The starting design is a nanobody modelled against the CdiI C-terminal domain-containing protein from Actinomycetes.

Target: MDLIFWTVADYSRSWERALRELEASDNSTSCLISSITDPETANFIFCWPIYREGESVHVQNSIIFLDGLEEEFNPQEPWRYVEARSLVDEDGNQISEWSTTVSEVRRFRESIGGQ

Starting nanobody: QVQLQESGGGLVMTGGSLRLSCAVSGRNLYLQGAAWFRQAPGKEREFVSGMRVRGGSTYSADSVKDRFTISRDKTKNTVYLQMNSLKPEDTAVYYCAAIVRVPGSEGQFEEFSMYWGQGTQVTVSS

Computed backbone of the complex, before any changes:
């Protein structure tokens, strides 16, 4: 986690918003920015894509390539840059995934949002 | 443990082509993304082209997007930069960077790590 561009409070606010996005529908996608530097000079940021399928929630590790974006990067809505969920890449390599539930995600969001 | 080795640089005439290679070596790692950067004398390092392994998406800087193509060999864990229609302003040291997923000892969250090669010189003459 890089703390030069964003403070801990900035990450917490971003995460609360991203986790709330998962409540928009039973089949939604969001993303937690795990490390960000100044988007005007950075080439990458690190994130955790979050995929909701009913009561199940799947979390992966990824990056967002900033130099490939047609529009200016919007850190307020990072889920717009997340690709569809896949368990394998195009080489057949497993994509690591951690699974949890909507209830557990809601408890976590309330723990950071209630500060 | 993870090492990146660039090759394929050299001297080429204006309008010529080169293919740079970046071999990614190491155990228990999965390539997640790669990029090429370059640095000309007296200038800051700049992004050239990048790729994601997932989804196979690629992107190149506007100055090279019609001439340079990033790609990889799925079987050799090697990343390439195909450089066509080379110009004198493409003269630089070219660096490969790779983002890899390394299994975490704790198991809850795997961590991404970024590694850099030592660079390969490309010189484009008139």
């Amino acid at each position: 986690m890089d703390l030069i561009f964003w403070t801990v409070a900035d990450y917490s606010r971003s995460w609360e918003r991203a986790l709330r996005e998962l409540e928009a529908s039973d089949n939604s996608t969001s993303c937690l920015i795990s490390s960000i530097t100044d988007p005007e000079t950075a080439n990458f940021i690190f994130c955790w894509p979050i995929y909701r399928e009913g009561e199940s929630v799947h979390v992966q590790n990824s990056i967002i390539f900033l130099d490939g974006l047609e529009e200016e990067f919007n850190p307020q809505e990072p889920w717009r840059y997340v690709e569809a969920r896949s368990l394998v890449d195009e080489d057949g390599n497993q994509i690591s995934e951690w699974s949890t539930t909507v209830s557990e995600v809601r408890r976590f969001r309330e723990s950071i949002g209630g500060q | 443990q993870v090492q990146l080795q660039e090759s394929g640089g050299g001297l080429v005439m204006t309008g010529g082509s080169l293919r740079l290679s970046c071999a990614v070596s190491g155990r228990n790692l999965y390539l997640q993304g790669a990029a090429w950067f370059r640095q000309a004398p007296g200038k800051e390092r700049e992004f050239v082209s990048g790729m994601r392994v997932r989804g196979g998406s690629t992107y190149s800087a506007d100055s090279v997007k019609d001439r340079f193509t990033i790609s990889r060999d799925k079987t050799k864990n090697t990343v390439y930069l195909q450089m066509n229609s080379l110009k004198p302003e493409d003269t630089a040291v070219y660096y490969c960077a790779a983002i890899v997923r390394v299994p975490g000892s704790e198991g809850q969250f795997e961590e991404f790590s970024m590694y850099w090669g030592q660079g390969t010189q490309v010189t484009v003459s008139s």

Numbering runs sequentially along each chain rather than following an antibody scheme. The nanobody's CDR3 lies across the target's strands, with Ile99, Phe109, Phe112 and Met114 covering a hydrophobic surface that includes target Phe44, Phe46, Ile63 and Trp98. In CDR2, Arg52 forms a salt bridge with target Glu83, Arg54 hydrogen-bonds to target Tyr51, Gln60 and Ala84, and Tyr59 rests on target Asp67 and Gly68. All structures and binding effects here are computed, not measured.

## Trial 1

Tyr30→Ile + Glu106→Phe is worth a look, because it greatly improves predicted binding. In CDR1, Ile30 settles against target Asn93, where tyrosine had no stable contact. Position 106 stays uninvolved, though dropping a negative charge may help against this acidic target. Either substitution could be responsible, and both enter the current lead.

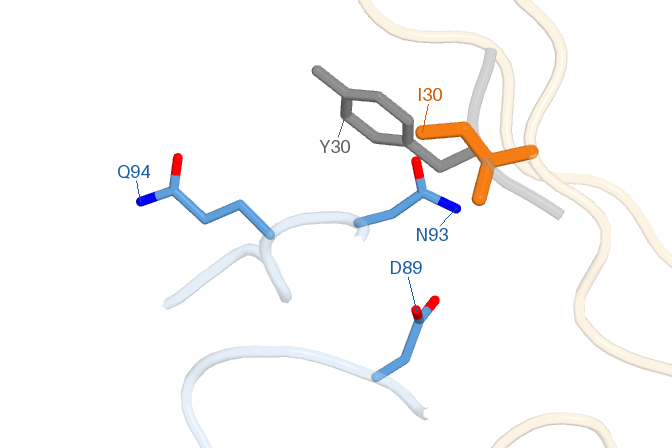
Tyr30→Ile near target Asp89, Asn93 and Gln94, with the old side chain gray, the new one orange and target residues blue. These views use one predicted model apiece and draw its polar contacts as dashes; a bond that most other predictions lack is treated as absent in the text.

## Trial 2

Basically, Arg52→Gln + Ser57→Arg + Glu110→Arg pushes predicted binding upward. Gln52 keeps the packing on target Phe65 and hydrogen-bonds to target Glu83, while Arg57 takes over the salt bridge. Arg110 loses glutamate's hydrogen bonds to target Asn61 and Ser96, so better overall charge matching may be compensating. All three carry forward.

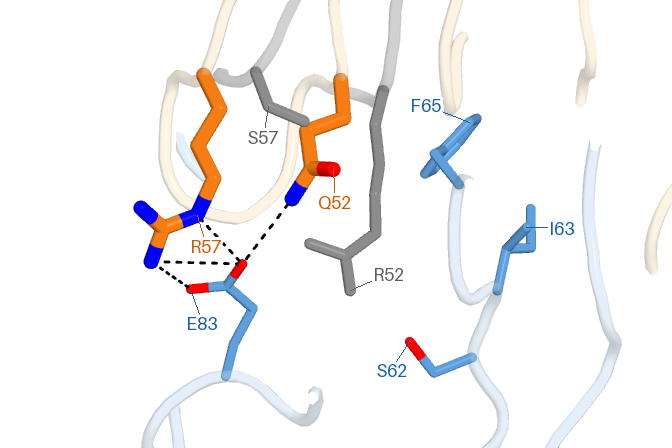
Arg52→Gln + Ser57→Arg near target Ile63, Phe65 and Glu83.

## Trial 3

Outcome of Ile30→Gln + Val53→Tyr + Arg54→Tyr + Tyr59→Met: the complex is predicted to be strongly destabilized. No reliable binding arrangement emerges. In the current lead, Val53 sits against target Asp89 and Asp91, and Arg54 makes several hydrogen bonds nearby. Two rigid rings may fit that loop poorly.

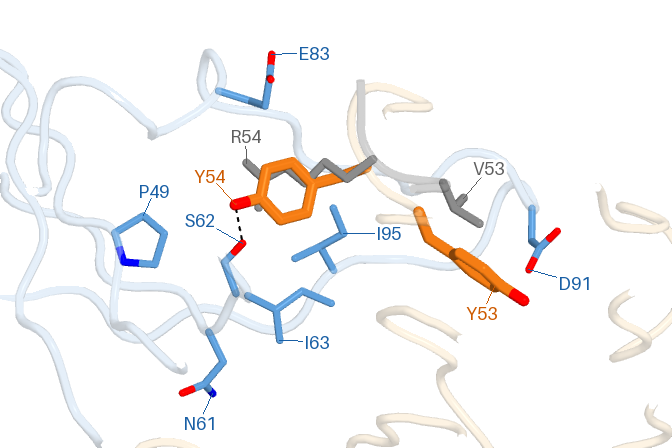
Arg54→Tyr + Val53→Tyr near target Glu83, Asp91 and Ile95.

## Trial 4

With Gln32→Trp + Arg54→Tyr + Arg57→His + Tyr59→Gln, the binder is expected to bind far less tightly. Its placement is again too uncertain to read new contacts. Both replaced arginines touched target Glu83, so lost charge pairing is a plausible cause.

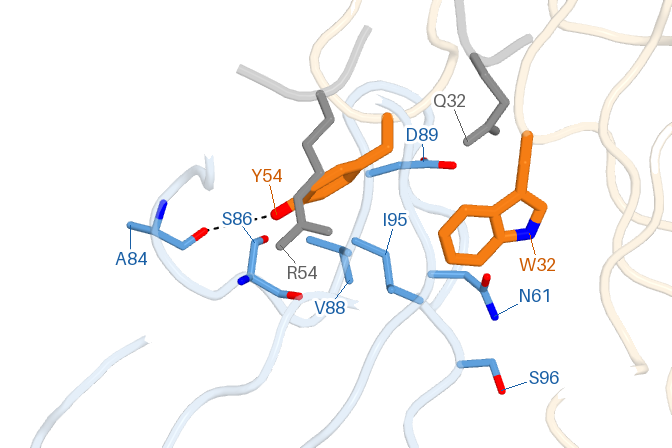
Arg54→Tyr + Gln32→Trp near target Asn61, Ala84, Asp89 and Ile95.

## Trial 5

Once Arg54→His + Gly55→Arg + Tyr59→His + Gln108→Leu is in the sequence, predicted affinity is much lower. The shorter His54 only grazes the site arginine occupied. Arg55 picks up the hydrogen bond to target Ala84's backbone, but moving the arginine one position along does not rescue this combination.

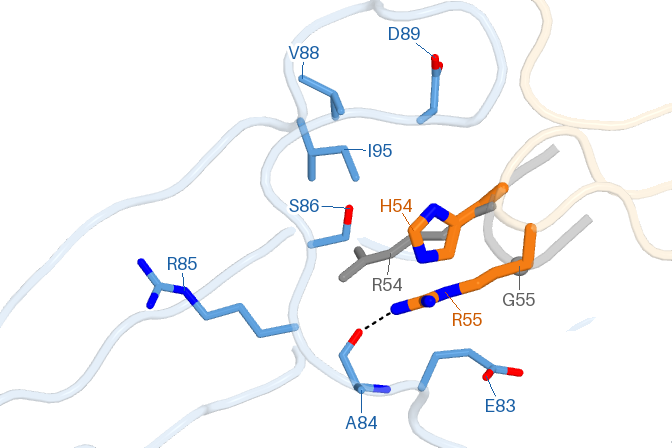
Arg54→His + Gly55→Arg near target Glu83, Ala84 and Ile95.

## Trial 6

Gly33→Asn + Gln52→Arg + Ile99→Val is worth a look, because it severely impairs predicted binding. The model finds no convincing complex. Positions 33 and 52 both border target Phe65, where larger polar side chains may crowd each other, and valine shortens the side chain that covered target Phe44 and Ile63.

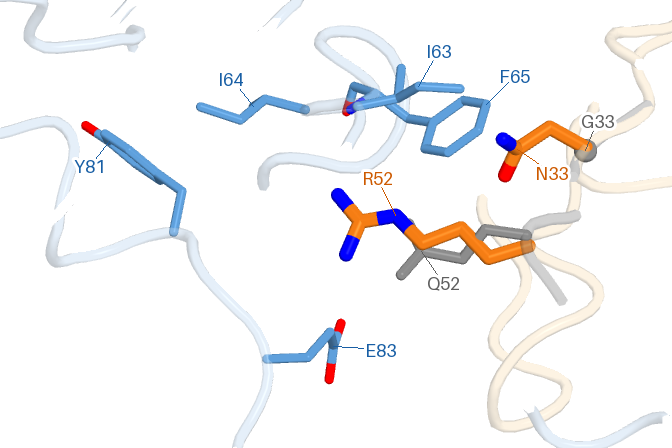
Gln52→Arg + Gly33→Asn near target Ile63, Phe65 and Glu83, with the variant superimposed on the earlier design's pose.

## Trial 7

Basically, Gly55→Ser + Ile99→Val + Gln108→Pro pushes predicted binding downward. Val99, one carbon shorter, still reaches target Phe44 but loses Ile63, and Gln52 lets go of target Phe65 and Glu83. Pro108's new packing on target Trp48 and Trp98 apparently cannot make up the difference.

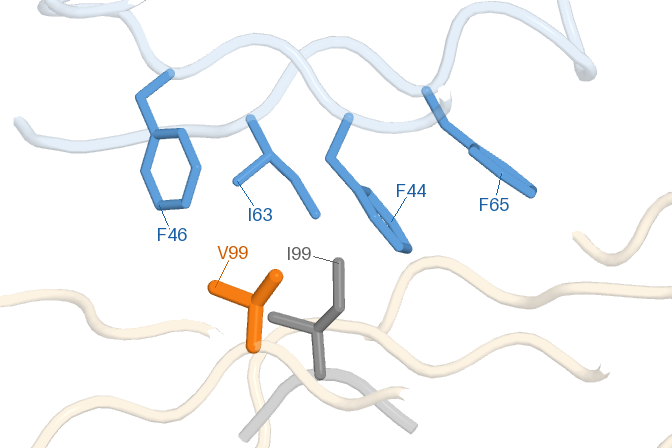
Ile99→Val near target Phe44, Phe46, Ile63 and Phe65.

## Trial 8

Outcome of Gly33→Ala + Gly56→Arg + Arg101→Ser + Met114→Leu: the modelled complex is stabilized. Ala33 adds a methyl against target Phe65, which the binder's Ala35 and Phe47 now also contact. Arg56 hydrogen-bonds to the backbone of target Glu90, which glycine only brushed. Leu114 maintains the packing on target Phe44, while Ser101 gives up a hydrogen bond to target Gln94. The four jointly form the new current lead.

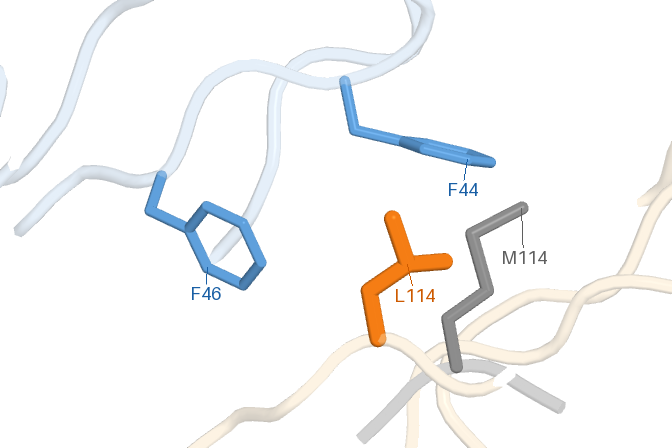
Met114→Leu beside target Phe44 and Phe46.

## Trial 9

With Gly50→Asp + Tyr59→His + Ile99→Tyr + Ser113→Asn, the binder is expected to bind much more weakly. Asp50 puts a charge against target Phe65, probably a costly place to bury one. Tyr99 gains a hydrogen bond to target Asn61 but abandons Phe44, and the binder's Phe47 loses target Phe65.

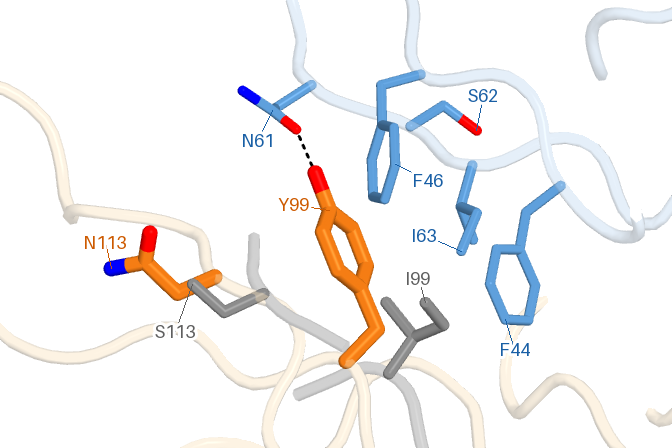
Ile99→Tyr + Ser113→Asn near target Phe44, Phe46, Asn61 and Ile63.

## Trial 10

Once Met51→Glu + Tyr59→Gln + Phe112→Tyr is in the sequence, predicted affinity is lower. Tyr112 retains phenylalanine's packing and adds a hydrogen bond to target Asn61's backbone. However, Ala33 and Ala35 lose target Phe65. That loss, or Glu51's negative charge nearby, may outweigh the added bond.

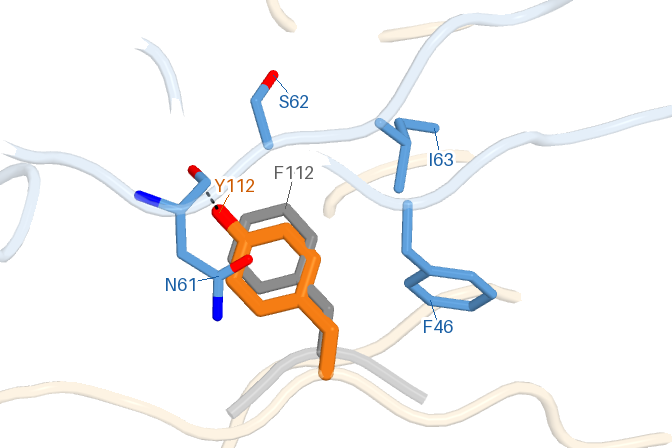
Phe112→Tyr beside target Phe46, Asn61, Ser62 and Ile63.

## Trial 11

Gln52→Arg + Gly55→Thr + Leu114→Asn is worth a look, because it sharply impairs predicted binding. Arg52 regains its salt bridge with target Glu83, but Thr55 loses glycine's backbone hydrogen bond to target Glu90, and polar Asn114 shifts from target Phe44 to Phe46. Val53 also leaves target Asp89 and Asp91, suggesting that CDR2 sits differently.

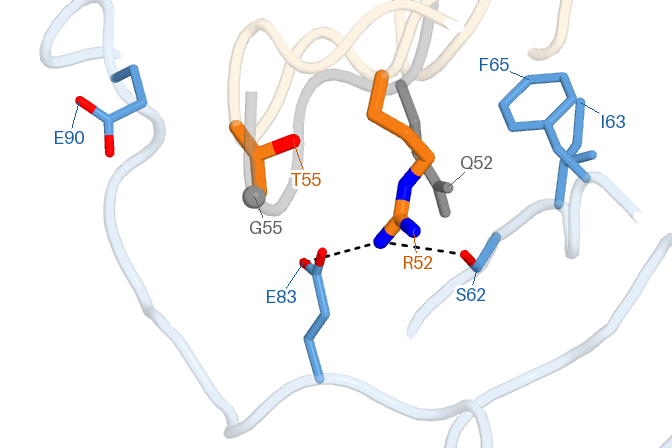
Gln52→Arg + Gly55→Thr near target Phe65, Glu83 and Glu90, with the old binder superimposed on the new pose.

## Trial 12

Basically, Arg54→Tyr + Ile99→Met pushes predicted binding steeply downward. No dependable docking position remains. Tyrosine cannot reproduce the salt bridge Arg54 now makes with target Glu90, and flexible methionine may fit target Phe44, Phe46 and Ile63 less snugly than branched isoleucine.

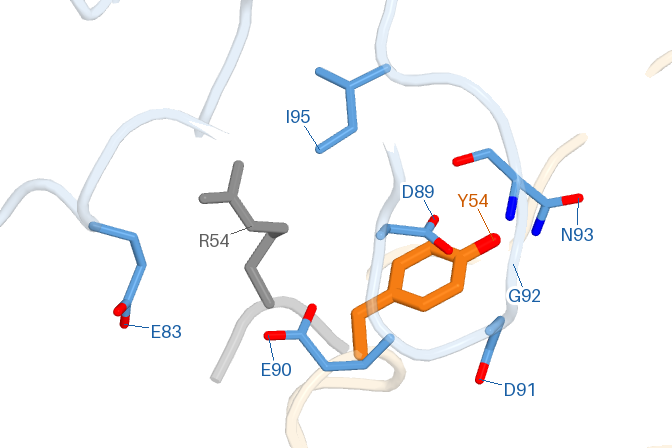
Arg54→Tyr near target Glu83, Asp89, Glu90 and Ile95, with the variant superimposed on the earlier design's pose.

## Trial 13

Outcome of Arg56→Tyr + Tyr59→Leu + Phe112→Asn: the complex is predicted to be much less stable. Tyr56 preserves the contacts with target Glu90, minus the charge. Asn112 adds hydrogen bonds but loses target Ile63, while Ala33, Ala35 and Phe47 all come off target Phe65. Polar bonds seem a poor trade for this hydrophobic coverage.

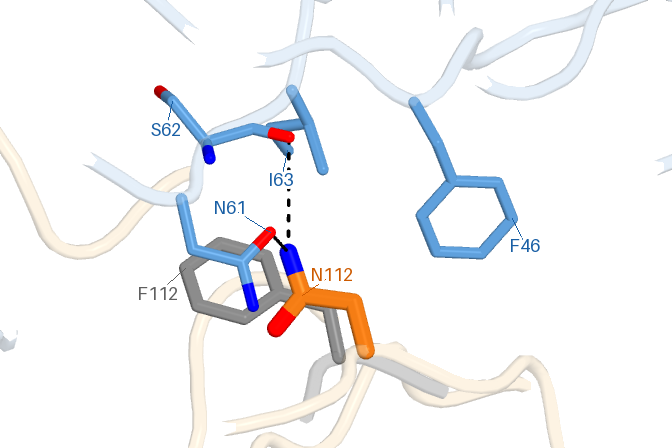
Phe112→Asn beside target Phe46, Asn61, Ser62 and Ile63.

## Trial 14

With Gln52→Arg + Arg54→Phe + Ile99→Val, the binder is expected to bind far less tightly. Phe54 still lies against target Glu83 and Ile95 but lacks the Ala84 hydrogen bond and Glu90 salt bridge, and Val99 loses target Phe46. Arg52's salt bridge with target Glu83 appears insufficient compensation.

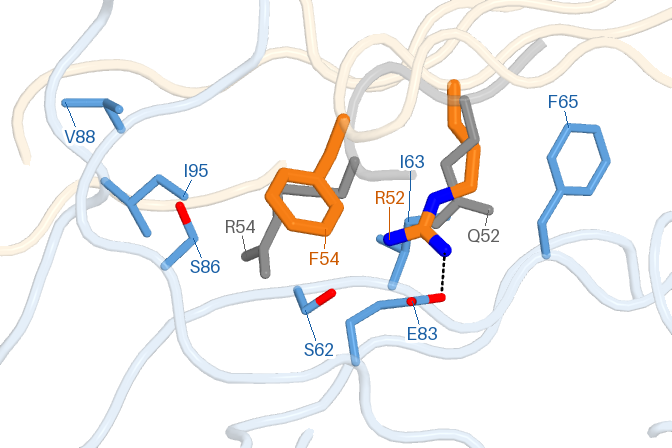
Arg54→Phe + Gln52→Arg near target Phe65, Glu83, Ser86 and Ile95.

## Trial 15

Once Val53→Ile + Arg110→Met is in the sequence, predicted affinity drops. In the current lead, Arg110 hydrogen-bonds through its backbone to target Asn61 and Ser96, and methionine keeps those bonds. Ile53 loses target Asp89, and neighboring Arg54 loses its salt bridge with target Glu90. A nudged CDR2 or reduced positive charge could explain it.

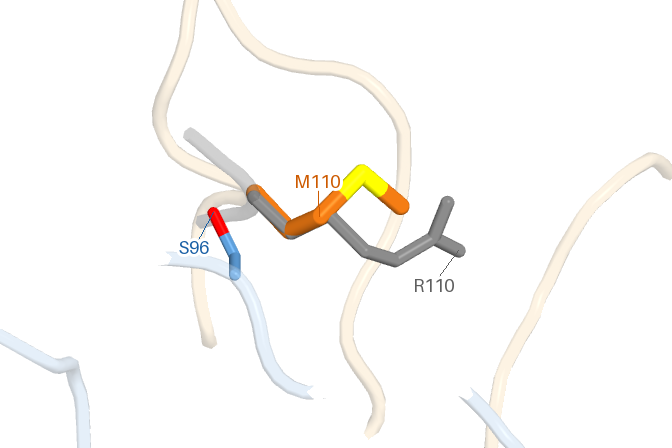
Arg110→Met beside target Ser96.

## Trial 16

Phe109→Trp + Leu114→Arg is worth a look, because it impairs predicted binding. Trp109 keeps phenylalanine's contacts, including target Trp48 and Trp98, and adds Val59. Arg114 swaps packing on target Phe44 for a hydrogen bond to its backbone, and Arg54 again loses its salt bridge with target Glu90. Extra positive charge seems unhelpful where it displaces hydrophobic contact.

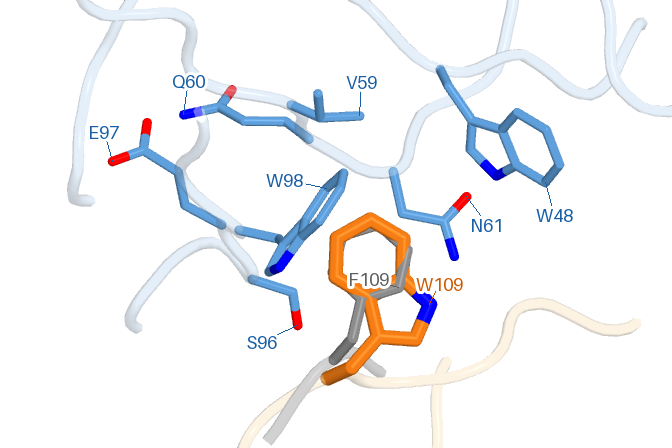
Phe109→Trp near target Trp48, Val59, Asn61 and Trp98.

## What the predictions favor

The best design is the one from trial 8, which includes the substitutions from trials 1 and 2. It is predicted to bind far better than the start, with a confidently modelled interface.

Final nanobody: QVQLQESGGGLVMTGGSLRLSCAVSGRNLILQAAAWFRQAPGKEREFVSGMQVRGRRTYSADSVKDRFTISRDKTKNTVYLQMNSLKPEDTAVYYCAAIVSVPGSFGQFREFSLYWGQGTQVTVSS

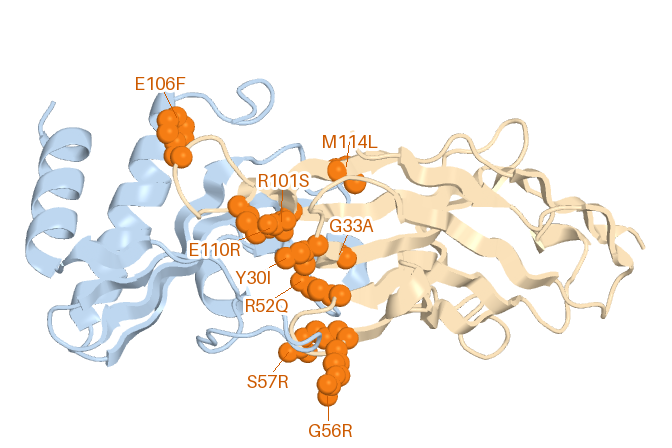
The whole final complex, with the target pale blue, the binder pale orange and side chains that differ from the start as orange spheres.

Substitutions always came in groups, so preferences at single positions are inferences. On the target's strands, the predictions favor hydrophobic coverage: the binder's Ile99, Phe112 and Leu114 over target Phe44, Phe46 and Ile63, its Phe109 against target Trp48 and Trp98, and its small Ala33 and Ala35 with aromatic Phe47 and Tyr59 around target Phe65.

Along the target's acidic stretch from Glu83 to Asp91, they favor well-placed positive charge from the binder's Arg54, Arg56, Arg57, Arg72 and Lys74, alongside compact Val53 and Gly55. Every variant replacing Arg54 fares much worse in the predictions.

The changes to avoid are restoring arginine at 52 once Arg57 is present, adding acidic residues near target Phe65, replacing Ile99 or Tyr59, and trading hydrophobic packing at 112 or 114 for hydrogen bonds.